# A nanobody against a Bordetella antibiotic biosynthesis monooxygenase

The starting design was a nanobody (VHH) modelled against an antibiotic biosynthesis monooxygenase from Bordetella. All structures and binding effects described here were computed, and none was measured in a laboratory.

Target sequence: MALHVIASFAARPESFKQVRELLISLIEPIRQDPGCIQCDLVTSADRPLELLFVEQWRGAPELERHLADPGIASVVQQAAPMLARPFSLERFTPVG

Starting nanobody: QVQLVESGGGLVQPGGSLRLSCAASGFTFSTYNMNWYRQVPGQGLEWVTSIQSGGFKFYADSVKGRFTVSRDNPKSTVSLQMNSLKPEDTGVYYCMAEDFFNSGDKHWGQGTQVTVSS

Predicted starting complex, target first:
Amino acid sequence: MALHVIASFAARPESFKQVRELLISLIEPIRQDPGCIQCDLVTSADRPLELLFVEQWRGAPELERHLADPGIASVVQQAAPMLARPFSLERFTPVG
Amino acid sequence: QVQLVESGGGLVQPGGSLRLSCAASGFTFSTYNMNWYRQVPGQGLEWVTSIQSGGFKFYADSVKGRFTVSRDNPKSTVSLQMNSLKPEDTGVYYCMAEDFFNSGDKHWGQGTQVTVSS
């Protein structure tokens, strides 16, 4: 069963461009993962400094394998001093 | 098996200080991000502060400059030093642990009451 993921990076104003650039560099590597169905990086109209990955994964094993890559934790750690709030990642199962 | 136990709450006058502690067991503490939330009377649960596994700290605007979060990985504890307390800081303070990269499970403590009143 497919999993939906929302990962949120709420950038500080002075760091928004650096956060955006860092996250853009991840889009294509994530999309090339065989477990990835969808990966989009979006901004919020209501919270313009918030950058979200909106993702779909083929299943939990594929997502967990992807998240186990130390490069993911490294990006989150690199982003932390540029964020206004801590990174968050939530997993969803579709209901409709 | 997993357990978070908060302590250090109490009654304090405005302008006073308290130090909260959260003792963790049943999981690998050093890989978890640790969080403090509070339940303010008449309001929902409010995020207060976080300290990531790598040590980086985040604070809600309402507590910046007054609260300091810290962690002691060998002792599996996280602490919250609260200075310059105000009546609006009154609430039940909860410790929460999560590791986004493992299961995404959130572990909550039972809470400790903080009351700031004359």
């Amino acid at each position: 069963m497919a999993l939906h993921v929302i990962a949120s990076f709420a950038a500080r104003p002075e760091s928004f461009k650096q956060v955006r650039e860092l996250l853009i560099s991840l889009i294509e590597p994530i999309r090339q993962d065989p477990g990835c169905i969808q990966c989009d990086l979006v901004t919020s109209a209501d919270r313009p400094l918030e950058l979200l990955f909106v993702e779909q994964w083929r299943g939990a094993p594929e997502l967990e394998r992807h998240l186990a890559d130390p490069g993911i934790a490294s990006v989150v750690q690199q982003a932390a001093p540029m964020l206004a709030r801590p990174f968050s990642l939530e997993r969803f199962t579709p209901v409709g | 098996q997993v357990q978070l136990v908060e302590s250090g709450g109490g009654l304090v006058q405005p302008g006073g200080s308290l130090r909260l502690s959260c003792a963790a067991s049943g999981f690998t503490f050093s890989t978890y991000n640790m969080n403090w939330y509070r339940q303010v009377p008449g309001q929902g649960l409010e995020w207060v502060t976080s300290i990531q596994s790598g040590g980086f700290k985040f604070y809600a605007d309402s507590v910046k400059g007054r609260f300091t979060v810290s962690r002691d990985n060998p002792k599996s504890t996280v602490s919250l030093q609260m200075n310059s307390l105000k009546p609006e800081d009154t609430g039940v303070y909860y410790c929460m642990a999560e590791d986004f990269f493992n299961s995404g499970d959130k572990h909550w403590g039972q809470g400790t009451q903080v009351t700031v009143s004359s």

Residues are numbered sequentially along each chain, without an antibody numbering scheme.

The binder sat across a helical surface, a loop and a strand of the target. In CDR2, F56 rested on the target's helical A80 and P81, while F58 covered A80 and the loop from L83 to P86. Binder S50 met that loop at P86, and framework W47 met it at R85 and P86. In CDR3, F100 lay along target F87, S88 and L89, with a backbone hydrogen bond to R91, and F101 nestled against target L67, I72, A73, V76 and F87.

Each mutant was compared with the working design, meaning the best one up to that point.

## CDR2 beside the helix and loop

Q52D+G54L was likely an improvement in predicted binding. Binder Q52 had grazed target A80, P86 and F87, and the shorter aspartate grazed only A80. G54 had no stable contact, whereas leucine reached the target's helical Q77. Covering the nonpolar part of that glutamine may have helped, though the two mutations cannot be credited separately. Both entered the working design.

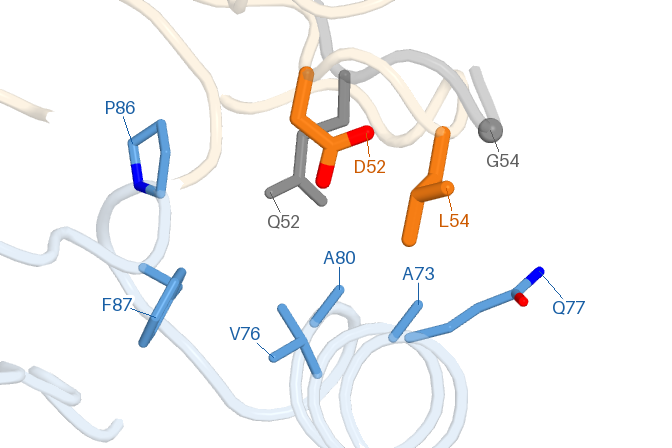
Q52D+G54L near target Q77, A80, P86 and F87, with old side chains in gray, new ones in orange and target residues in blue. Dashes in these pictures mark polar contacts in a single prediction; the text goes by what most predictions agree on, which may be fewer bonds.

The F58L mutant's predicted affinity probably sank far below the working design's. The binder's phenylalanine had lain against target L83, R85 and P86, and with leucine no reliable binding pose emerged. Since leucine is also hydrophobic, this loop seemed to need the breadth or flatness of a ring. F58 stayed.

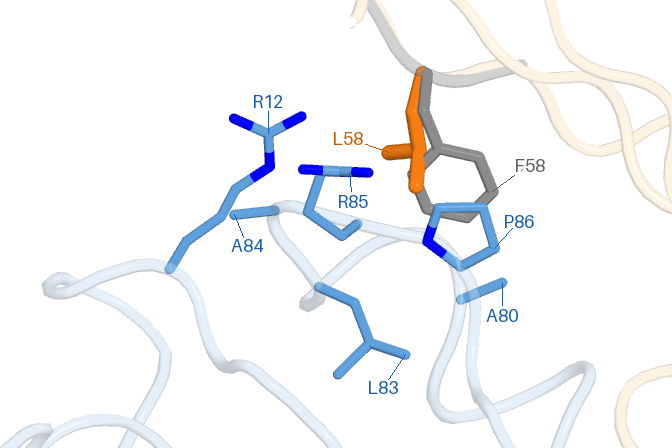
F58L, laid onto the earlier pose, beside target A80 and L83 to P86.

Had the binder taken on F58L+F101Y, the predicted result would have been a large loss of binding. Besides removing the ring at 58, the pair added a hydroxyl to binder F101, which had packed against target L67, I72 and F87 and hydrogen-bonded through its backbone to R91. The mutant could not be placed with confidence. F58L had done that alone, so tyrosine's own effect remained unknown.

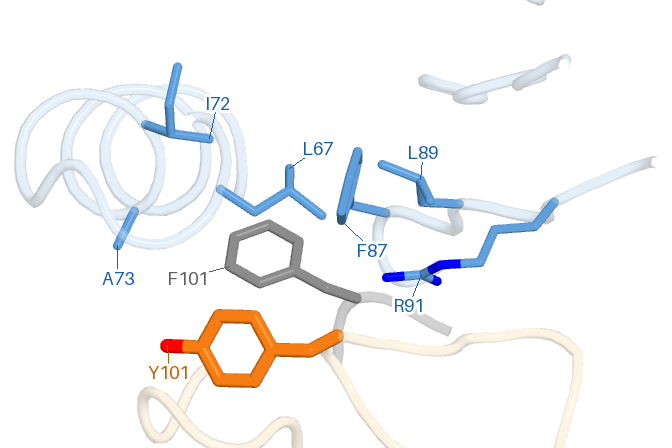
F101Y, laid onto the earlier pose, among target L67, I72, F87 and R91.

## CDR3 along the strand

S103A was likely a gain in predicted binding, and it was carried forward. Binder S103 had touched target S88 and bonded to the L89 backbone through both its main chain and its hydroxyl. Alanine kept the main-chain bond and packed against E90 instead of S88. The hydroxyl was evidently dispensable, perhaps because its bond did not repay the cost of shedding water.

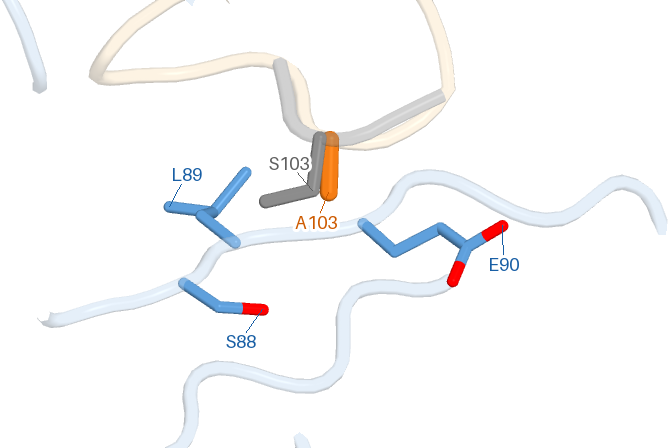
S103A beside target S88, L89 and E90.

The E98N+A103L mutant's computed affinity probably fell well below the working design's. Binder E98 had only brushed target S88, and asparagine made no lasting contact. L103 gave up alanine's L89 bond and E90 contact, packing on target L67 and R91 and making a backbone bond to R91.

The rest of CDR3 shifted too. Binder F100 and F101 reached target A73, but F100 left F87, F101 lost its bond to R91, and N102 no longer packed on R91. Leucine may have been too bulky for the original fit along the strand, although E98N could share the blame. Neither was kept.

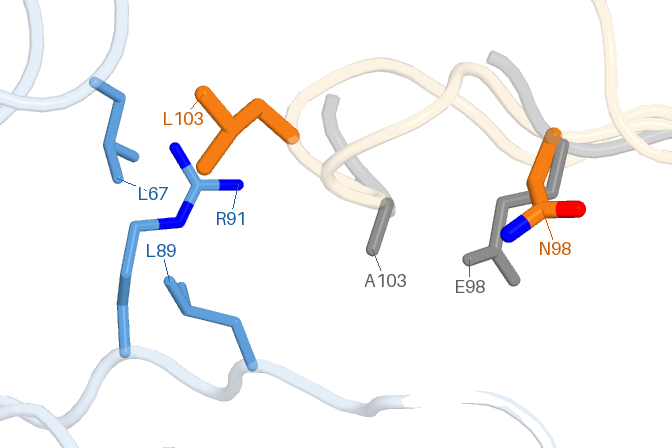
E98N+A103L near target L67, L89 and R91, with the old binder laid onto the new pose.

With F101N, the binder would be expected to lose binding. Asparagine retained the contact with target L67 and the backbone bond to R91, but let go of I72 and F87. New hydrogen bonds, from binder N33 to the target's F87 backbone and between the backbones of binder N102 and target L89, apparently could not replace that hydrophobic packing. F101 stayed.

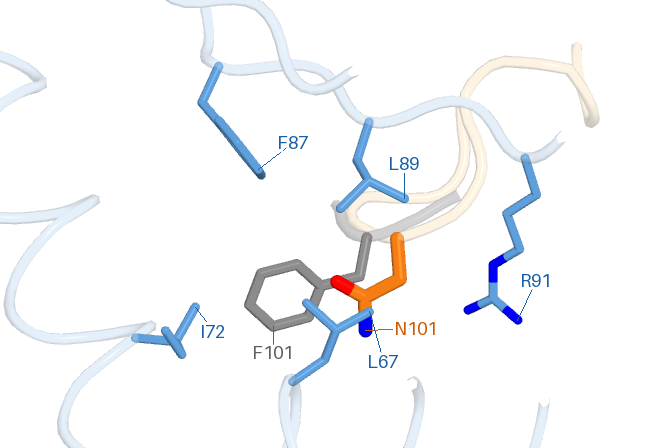
F101N among target L67, I72, F87 and R91.

F58M+F101V was likely a major setback for predicted binding. Flexible methionine replaced the binder's ring on target L83 to P86, and short valine replaced the ring on L67, I72 and F87. No dependable pose remained. Keeping both positions hydrophobic was not enough, though the loss could not be divided between them.

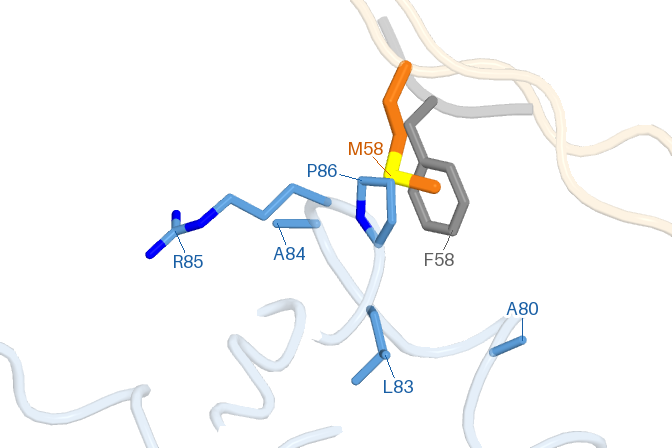
F58M beside target A80 and L83 to P86.

The F100L+N102D mutant's predicted affinity probably rose above the working design's, and both mutations were adopted. Binder F100 had packed against target V76 and F87, while leucine kept only F87. At 102, aspartate lay against target R91 just as asparagine had. Its negative charge beside the arginine offered a plausible explanation, but this pair alone could not establish it.

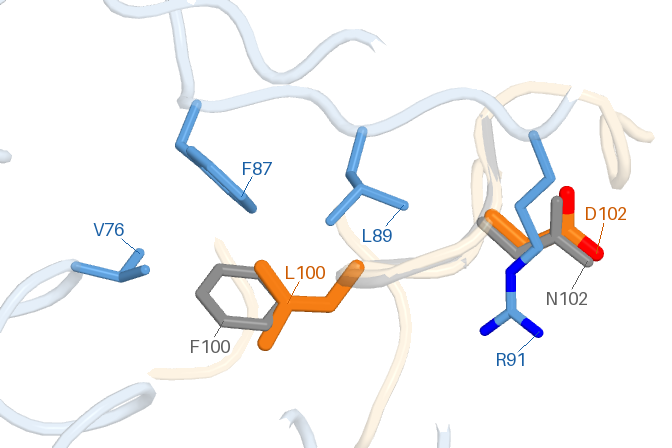
F100L+N102D near target V76, F87, L89 and R91.

Had the binder taken the reversion D102N, a large loss of binding was the predicted result. Aspartate had packed on target R91, which the neutral amide scarcely reached. Binder A103 also lost its L89 bond and E90 contact, and a hydrogen bond from framework Y37 to target R85 disappeared. This isolated the value of D102 with L100 present, and suggested that its charge helped hold the wider interface in place. D102 stayed.

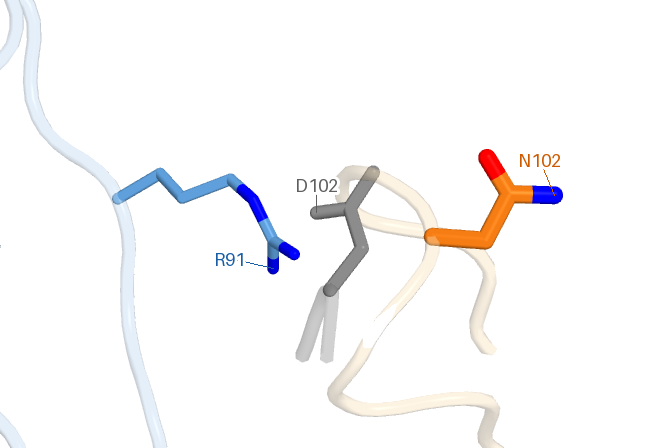
D102N beside target R91, with the old binder laid onto the new pose.

## Around the CDR2 contact surface

S53A was likely an improvement in predicted binding, and it joined the working design. Neither serine nor alanine at this CDR2 position made a stable contact with the target, so the contacts did not explain the gain.

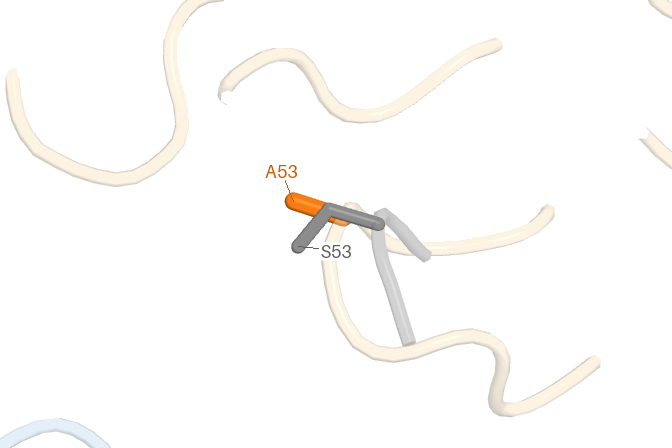
S53A, with no target residue close enough to be drawn.

The N33F+F56M mutant's modelled affinity probably dropped far below the working design's. In CDR1, N33 had skimmed target P86 and F87, and phenylalanine packed on P86. Binder M56 met target A80 and P81, as F56 had. Elsewhere, binder L100 settled on target F87 and D102 formed a salt bridge with R91. However, binder Y37 lost its bond to R85, L54 left V76, and F58 left A84. Either the added bulk or the missing ring might have disturbed the fit, and both mutations were dropped.

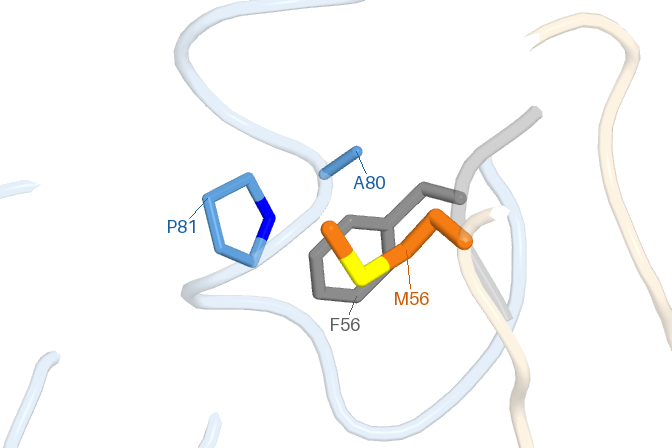
F56M beside target A80 and P81.

Had the binder taken on D52I+L100P, its predicted binding would have been essentially unchanged. I52 packed against target P86, where aspartate had only brushed A80 and P86. P100 exchanged leucine's light contacts with target V76, F87 and L89 for a main-chain bond to L89. Binder F101 gained target V76 and D102 formed a salt bridge with R91, while L54 lost V76 and A103 lost E90. The gains and losses may have cancelled, and the working design was retained.

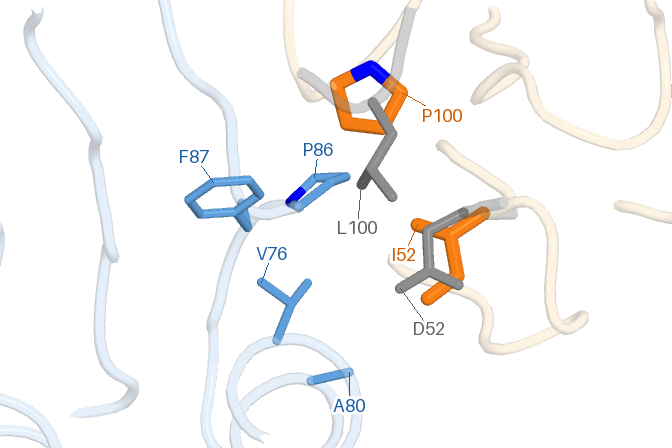
D52I+L100P near target V76, A80, P86 and F87.

S50Y was likely a severe setback for predicted binding. The binder's small serine had sat directly against target P86, and tyrosine left no credible pose. There was probably too little room for a ring so close to the loop. S50 stayed.

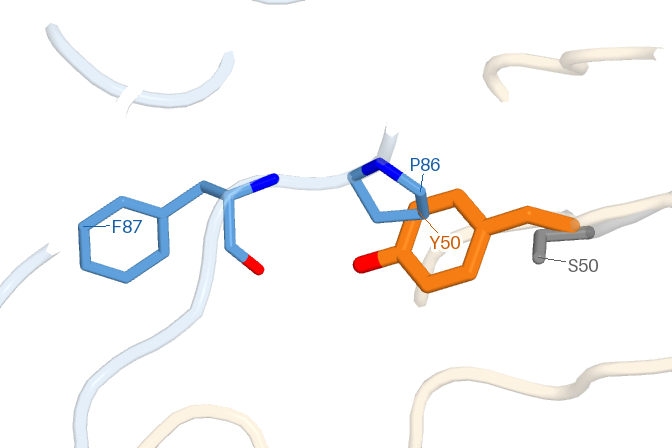
S50Y, laid onto the earlier pose, beside target P86 and F87.

## Where CDR2 and CDR3 meet the target's helices

The L54G+D102N mutant's predicted affinity probably sank far below the working design's. Glycine gave up binder L54's packing on target V76 and Q77, and N102 again made only glancing contact with R91. Binder L100 gained packing on F87 and a backbone bond to R91, but Y37's bond to R85 and A103's contacts with L89 and E90 vanished. D102N alone had caused those same losses, so this mutant did not reveal how much L54 contributed.

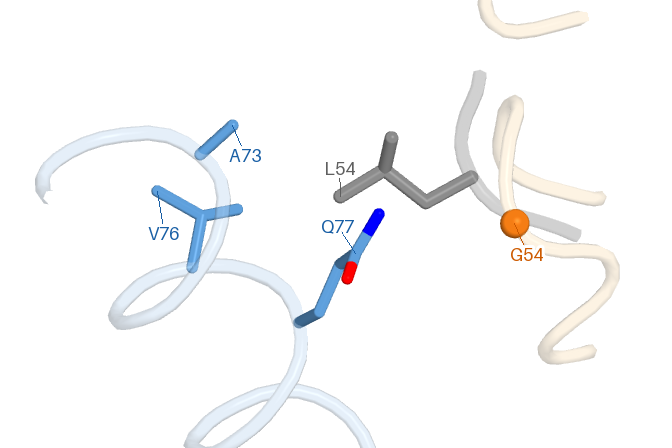
L54G beside target A73, V76 and Q77.

With D52V+F101D, the binder would be expected to lose much of its binding. Binder D52 had been only lightly in touch with target A80 and P86, whereas F101 had packed against L67, I72 and F87. The mutant had no trustworthy pose. Placing a charge in that hydrophobic patch seemed the likelier cause, though valine was not tested alone.

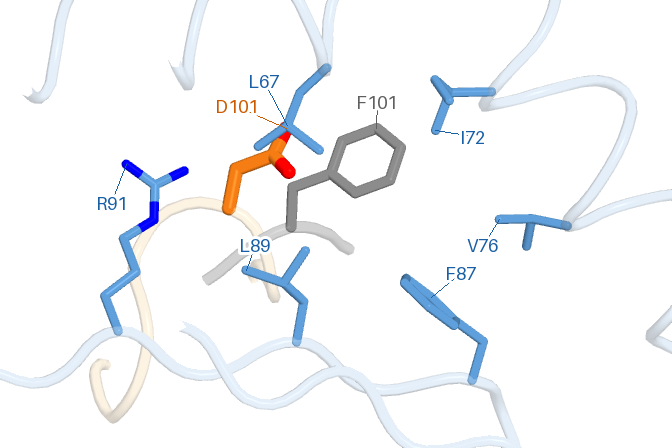
F101D, laid onto the earlier pose, among target L67, I72, V76 and F87.

F101M was likely a large setback for predicted binding. Methionine preserved the binder's contacts with target L67 and F87 and its backbone bond to R91, but missed I72. Binder Y37 lost its bond to R85, and a new salt bridge from D102 to R91 did not compensate. Both asparagine and methionine had now lost I72, suggesting that the patch needed phenylalanine's shape as well as its hydrophobicity.

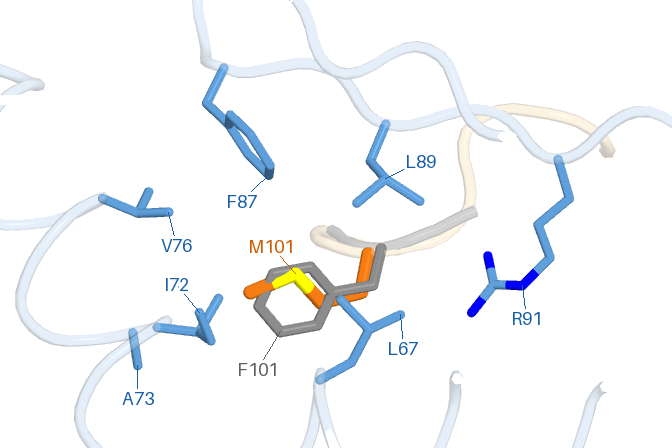
F101M among target L67, I72, F87 and R91.

The F58E+F101L mutant's computed affinity probably fell far below the working design's. Glutamate displaced the binder's ring from target A80 and L83 to P86, and leucine displaced the one on L67, I72 and F87. No confident placement was found, even though glutamate might in principle pair with target R85. The result fitted the earlier losses at both positions without separating them, and neither mutation was kept.

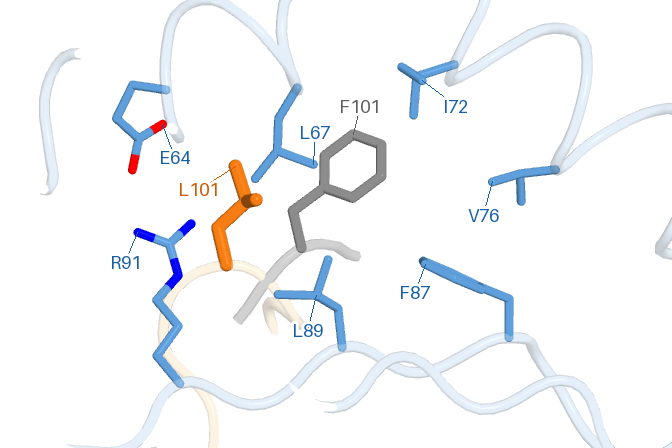
F101L, laid onto the earlier pose, among target L67, I72, V76 and F87.

## The interface as a whole

The best design carried Q52D+S53A+G54L+F100L+N102D+S103A. It was predicted to bind far better than the starting design, and its interface was modelled with confidence.

Final nanobody: QVQLVESGGGLVQPGGSLRLSCAASGFTFSTYNMNWYRQVPGQGLEWVTSIDALGFKFYADSVKGRFTVSRDNPKSTVSLQMNSLKPEDTGVYYCMAEDLFDAGDKHWGQGTQVTVSS

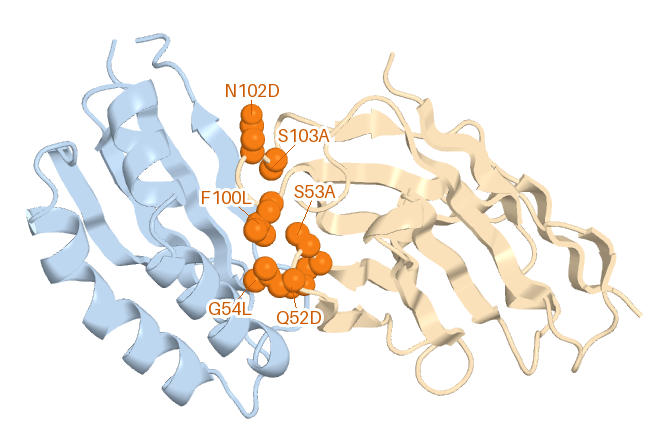
The final complex, with the target in pale blue, the binder in pale orange and side chains that differ from the start as orange spheres.

The predictions favored phenylalanine at two binder positions: 58, spread over target A80 and the L83 to P86 loop, and 101, against L67, I72 and F87. Along the strand, they favored a negative D102 beside target R91 and a small A103, touching E90 with its backbone bonded to L89. Next to target P86, binder position 50 did better as a small residue.

Supporting contacts came from binder L54 on target V76 and Q77, F56 on A80 and P81, and framework Y37 and W47 on R85, though none was tested in isolation. Binder positions 52 and 100 appeared more tolerant, and alanine was preferred at 53 for no evident reason.

The predictions argued against replacing either central phenylalanine, even with an aliphatic hydrophobe, against neutralizing 102, and against bulk at 50 and possibly 103. A new hydrogen bond or salt bridge did not by itself signal a gain, since several appeared in mutants that lost packing elsewhere and were predicted to bind less well.